# Mutating a minibinder against ExbD

The target is the biopolymer transporter ExbD from an Acidobacteriota bacterium.

Target sequence: MRNRQQSQQSRTIVIQIVWTTNGQPPALKINQENVRWEDLETRLAEIYLKRAEKVAFVRGDADVDFQYVADVIDVAHHAGVERIGLLTEQPESGGE

Starting binder: QSFFDEFKNLKKKYKNFIFIPEEDPEKLEGIFTLLRIARVPKGKRIYKILVFEDEDGEIYIVAVPEKKRNQ

Structure prediction before any mutation:
């Protein structure tokens, strides 16, 4: 018996904080889809309205100031996220 | 409510925790439950205080300025 319902709404949400250049805020992606800072809360709220698991992962590039990570976490919390996986940009394979 | 008052309440609620100041945030990685996020004044700055619990039950409190560069 096959479980057809697996994973369609259980895809892991990863918010990427992508370094751009000095003096500019980083770019954001939700599961590889670009999103603007001003749209982040609305987009996450729509996602988490439909999910039982309120979990997101956040990955920031090595040069991204942590205040941006904290801002993303803050926005995610307002959007209904309850648990956060913080992913390091320093992976064993050289992080690029 | 001030930064001092919020931190005092956190110390009363969580007997053991790891405080991570803004200058050393890179040590925070893993999977965390968000217990609390507060914005509190400290002097002329607004700080975000984030309280996390990891999977082993360890409490982390992170404080970062909200207006790092006078947005």
């Amino acid at each position: 018996m096959r479980n057809r319902q697996q994973s369609q709404q259980s895809r892991t949400i990863v918010i990427q904080i992508v370094w751009t250049t000095n003096g500019q805020p980083p770019a954001l992606k939700i599961n590889q889809e670009n999103v603007r800072w001003e749209d982040l809360e609305t987009r996450l709220a729509e996602i988490y309205l439909k999910r039982a698991e309120k979990v997101a992962f956040v990955r920031g590039d090595a040069d991204v100031d942590f205040q941006y990570v904290a801002d993303v976490i803050d926005v995610a919390h307002h959007a209904g996220v309850e648990r956060i996986g913080l992913l390091t940009e320093q992976p064993e394979s050289g992080g690029e | 409510q001030s930064f001092f008052d919020e931190f005092k309440n956190l110390k009363k609620k969580y007997k053991n925790f790891i405080f991570i100041p803004e200058e050393d945030p890179e040590k925070l990685e893993g999977i965390f439950t968000l217990l609390r996020i507060a914005r509190v004044p400290k002097g002329k700055r607004i700080y975000k205080i984030l309280v996390f619990e990891d999977e082993d039950g360890e409490i982390y409190i992170v404080a970062v300025p909200e207006k790092k560069r006078n947005q």

All structures and effects on binding described here come from computer predictions, not measurements.

## I31A

What happens when the binder's I31 shrinks to alanine? The predicted effect is negative. This strand residue rests against the target's F57, and with alanine the binder cannot be placed reliably. A methyl group is probably too short to cover the aromatic ring.

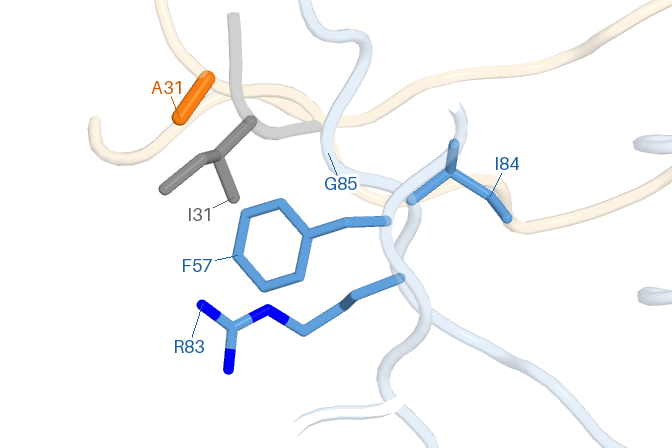
I31A overlaid on the earlier pose, with the old side chain gray, the new one orange, and target residues F57, R83, I84 and G85 blue. Dashes in these pictures mark polar contacts in a single prediction; the text goes by what most predictions agree on, which may be fewer bonds.

## I18P

How does proline fare in place of the binder's I18? The candidate underperforms in silico. I18 lies in the first strand and has no consistent target contact, yet the bound arrangement becomes uncertain. Proline lacks a backbone NH and fits strands poorly, so it may disturb the binder's own fold.

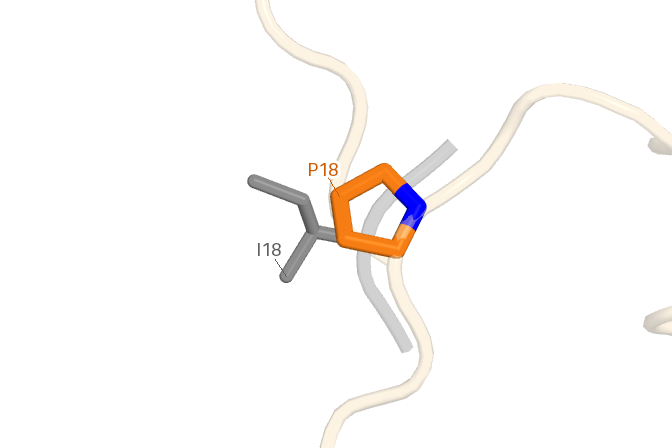
I18P, with no target residue near enough to draw.

## F32Y and L34A

What if the binder's second strand takes F32Y and L34A together? The pair is predicted to weaken binding greatly. Originally, F32 and L34 form backbone hydrogen bonds with target I84 and E82, respectively. F32 also touches target L86, while L34 nestles against I73, H77 and I84. The candidate has no dependable pose. An added hydroxyl, lost hydrophobic bulk or both could be responsible.

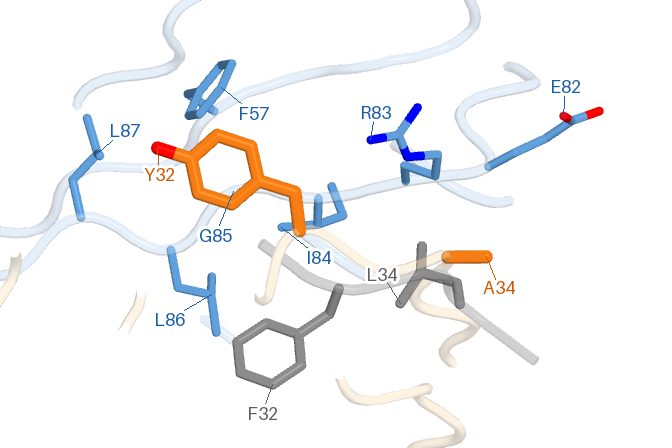
L34A and F32Y overlaid on the earlier pose, with target F57, E82, R83, I84, G85, L86 and L87.

## L28Q

Can glutamine stand in for the binder's loop residue L28? This candidate is a far poorer predicted binder. Leucine lies against target L86, whereas glutamine leaves the docking unresolved. A polar amide is presumably a poor partner for that greasy surface.

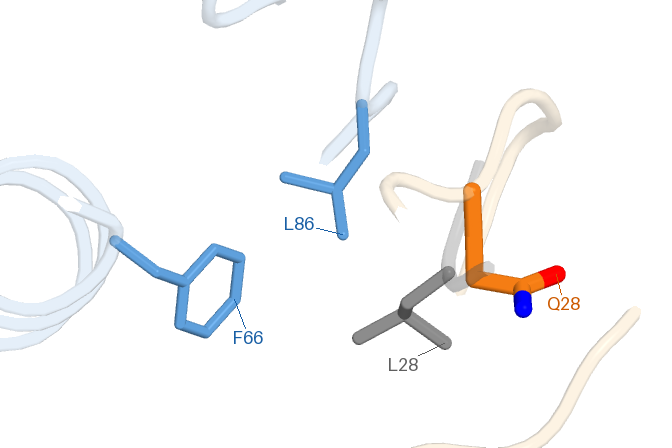
L28Q beside target F66 and L86.

## E66D

Does shortening the binder's E66 to aspartate matter? Predicted binding is essentially unchanged. The loop glutamate grazes target Q67, while aspartate sits near the similarly charged D71. Elsewhere, binder I20 meets target F66, and binder K48 and V64 meet target A70, perhaps offsetting the repulsion. The starting design remains the current lead.

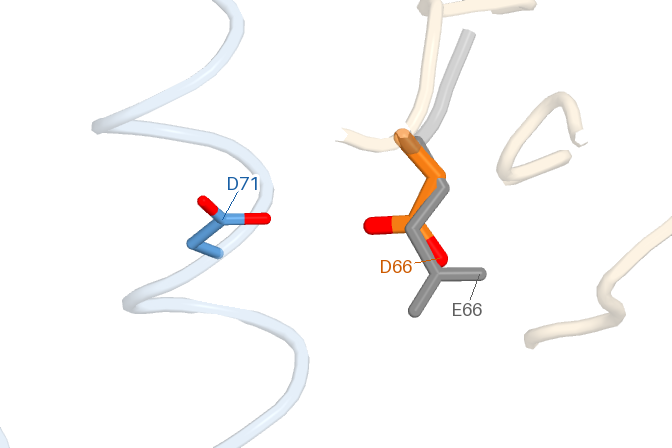
E66D beside target D71.

## L34I and R39E

What comes of combining L34I and R39E in the binder's second strand? Together they are predicted to boost binding substantially. I34 keeps leucine's contacts with target I73, H77 and I84 and its backbone bond to E82, and adds packing against E82. Binder K48 also gains packing against target A70 and D71.

R39 has no steady partner, and E39 lies near the negative target D74, so its contacts suggest no benefit. Isoleucine's branched shape suits strands and may help, but neither mutation is tested alone. Both carry forward in the current lead.

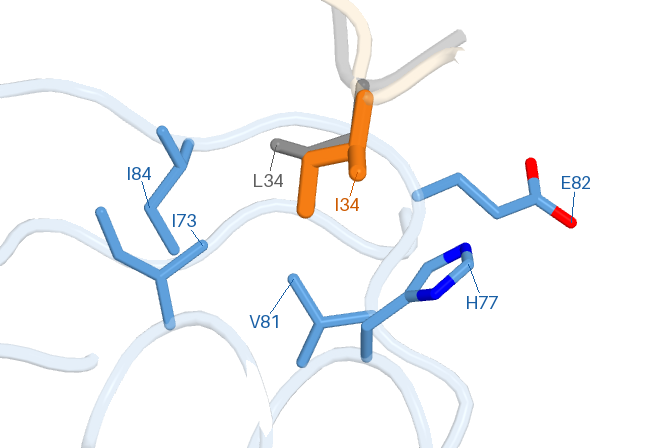
L34I among target I73, H77, V81, E82 and I84.

## E29Q and F52Q

Suppose the binder's E29 and F52 both become glutamine: what follows? The predicted effect is strongly negative. In the current lead, loop residue E29 only brushes target L86 and T88, while F52, in the third strand, presses on target I73. The candidate yields no trustworthy complex. Losing the aromatic ring seems the likelier cause, though the two effects cannot be separated.

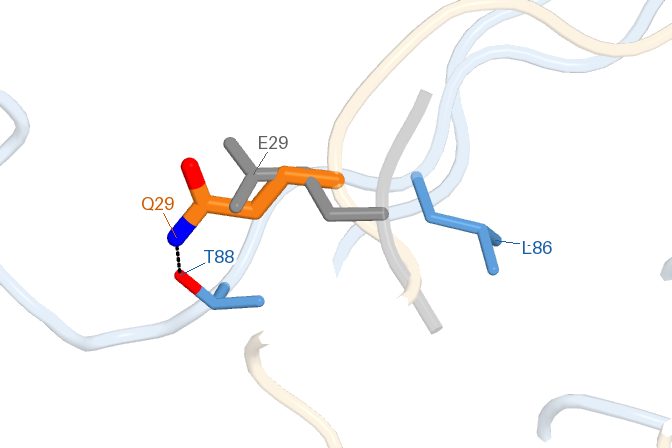
E29Q beside target L86 and T88.

## K48R

Is arginine interchangeable with the binder's K48? The swap is predicted to diminish binding. From the third strand, both side chains form salt bridges with target D71 and D74, but arginine loses lysine's contact with A70. Its broad guanidinium group may fit less snugly despite carrying the same charge.

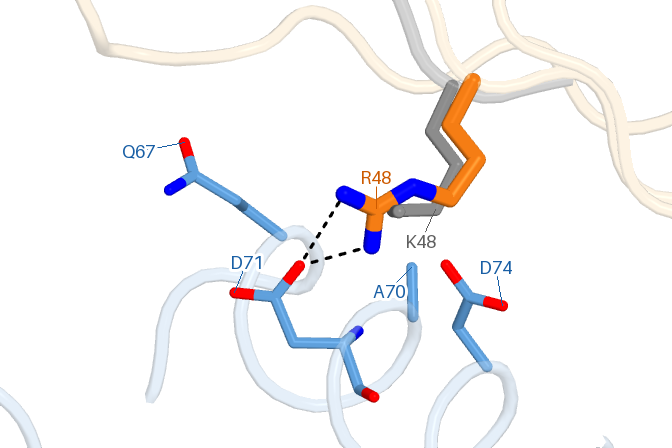
K48R with target Q67, A70, D71 and D74.

## P65N

What does asparagine do in place of P65, in the binder's fourth strand? The predicted effect is about neutral. Either residue merely skims target Q67, so little seems to be at stake here. The mutation is not kept.

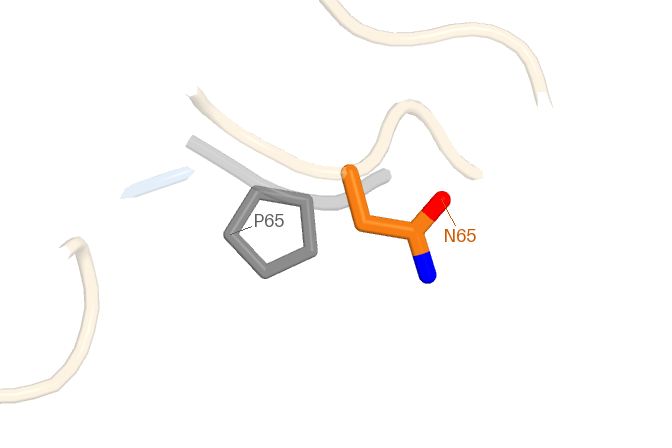
P65N, with no target residue close enough to show.

## G30Y

How does the complex respond when the binder's G30 becomes tyrosine? The candidate underperforms badly in silico. Glycine, in the second strand, makes a backbone hydrogen bond with target L86, while tyrosine only glances off I84, G85 and L86. The binder shifts: its F32 leaves target L86, and its I31 and R69 reach target R83 and W37, respectively. The ring probably lacks room where the strands meet.

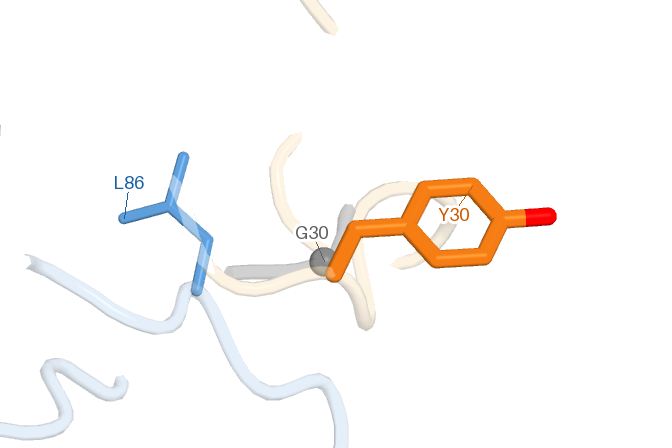
G30Y beside target L86.

## G30M

And what about flexible methionine at the same position? It too is predicted to weaken binding sharply. The backbone bond again gives way to faint contacts with target I84, G85 and L86. As the binder moves, its I31 meets target R83 and its P25 leaves target F66. Similar results from such different shapes point to bulk as the problem.

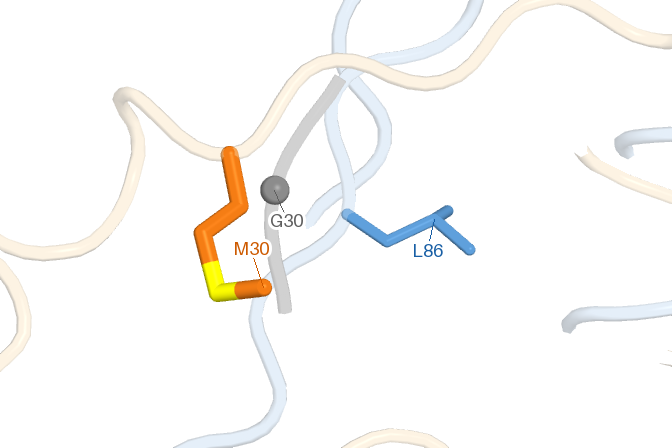
G30M beside target L86.

## F32L

What changes if the binder's F32 becomes leucine? The candidate performs about equally in silico, and the current lead stays. Leucine retains the backbone bond to target I84 and packs against I84 instead of L86. Binder I31 and F52 gain contacts with target R83 and I84, respectively. Binder G30 loses its bond to target L86, which suggests that losing this bond does not by itself explain the G30 results.

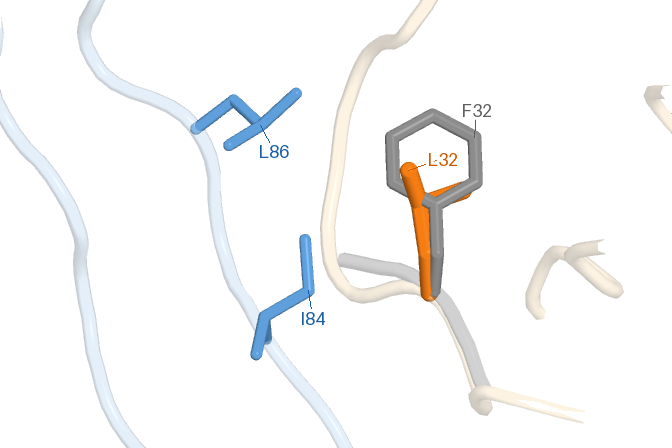
F32L with target I84 and L86.

## L28V

How does valine compare with the binder's L28? It gives a poorer predicted binder. Both residues touch target L86, so the contacts alone do not explain the drop. Considered alongside L28Q, the result suggests that leucine's reach matters as well as its hydrophobicity.

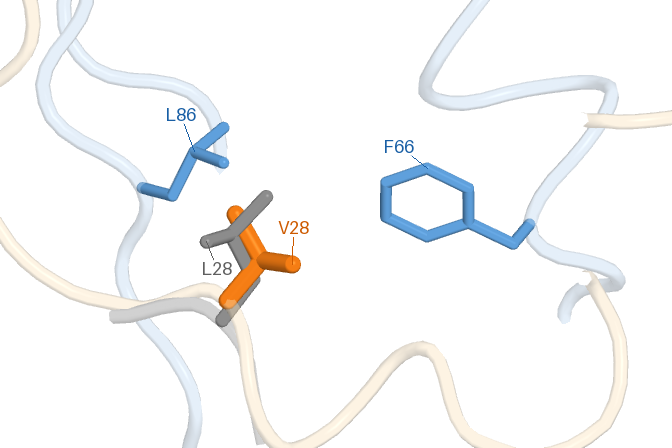
L28V near target F66 and L86.

## I34H and E39N

Where do I34H and E39N take the binder? They are predicted to diminish binding severely. In the current lead, I34 fits against target I73, H77, E82 and I84, but the candidate finds no convincing placement. Asparagine removes a like charge near target D74, so polar histidine in a largely hydrophobic site is the more plausible culprit, although it is not tested alone.

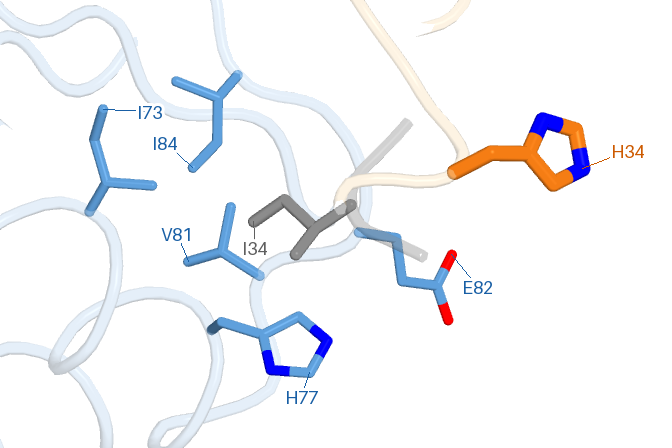
I34H among target I73, H77, V81, E82 and I84.

## I34L and E66Q

What if binder position 34 returns to leucine while its E66 becomes glutamine? The predicted effect is negative. Leucine keeps the backbone bond to target E82 but no longer packs against it, and binder L50 loses touch with target I73. Q66 lightly contacts target D71 as well as Q67. Since E66D makes little difference, this hints at a preference for isoleucine at 34 without proving it.

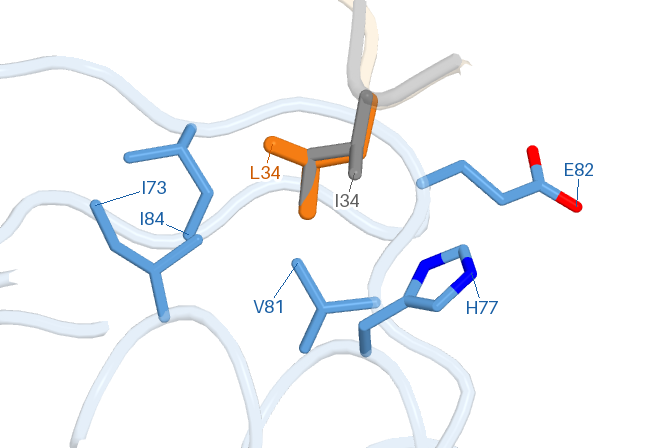
I34L with target I73, H77, V81, E82 and I84.

## P25A

What is the effect of replacing P25, in the binder's second helix, with alanine? The mutation is predicted to strengthen binding greatly. Alanine lies against target F66 just as proline does, while binder F32 and F52 both gain contact with target I84. Removing proline's rigid ring may let the helix and nearby strands settle more favorably. This candidate becomes the current lead.

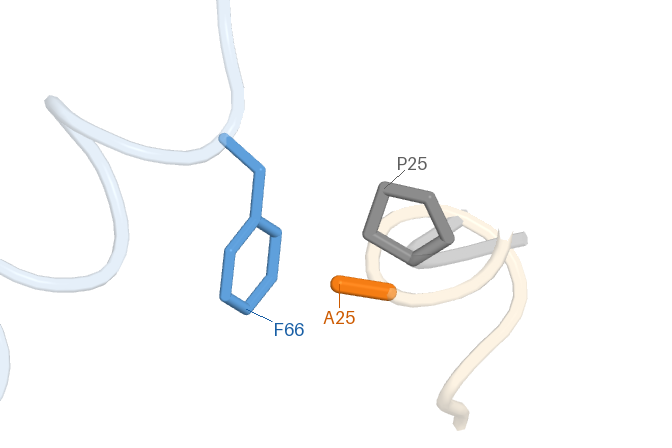
P25A beside target F66.

## What ExbD wants from a binder

The best design overall carries P25A, L34I and R39E. It far outperforms the start in silico, and its interface is predicted with confidence.

Final binder: QSFFDEFKNLKKKYKNFIFIPEEDAEKLEGIFTILRIAEVPKGKRIYKILVFEDEDGEIYIVAVPEKKRNQ

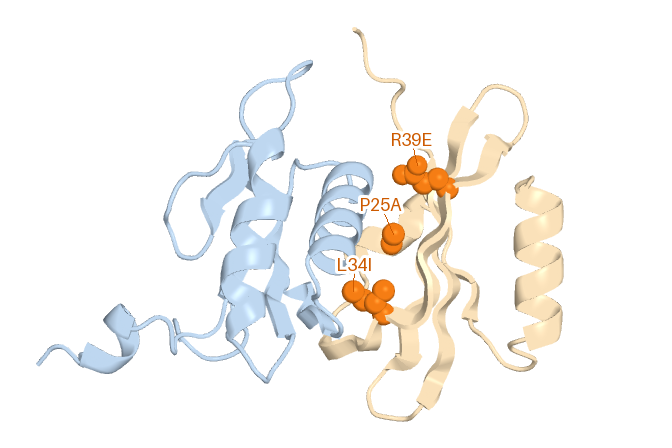
The final complex, with the target pale blue, the binder pale orange, and side chains that differ from the start as orange spheres.

The predictions favor a binder strand that pairs with the target's, with backbone hydrogen bonds from binder G30, F32 and I34 to target L86, I84 and E82. Along it, they favor glycine at 30, isoleucine over alanine at 31, phenylalanine or leucine at 32, and probably isoleucine at 34.

Around that strand, the preferred residues are leucine at 28 against target L86 and alanine at 25 against target F66. Hydrophobic binder residues I37, L50 and F52 cover I73 on the target's helix, while lysine at 48 suits target D71 and D74 better than arginine. Binder positions 65 and 66 appear more tolerant, and the contribution of E39 remains unresolved.

The predictions argue against bulk at binder position 30, proline at 18, and a shorter or polar residue at 28. Small or polar replacements at 34 and a polar one at 52 also look risky, though that evidence comes only from paired mutations.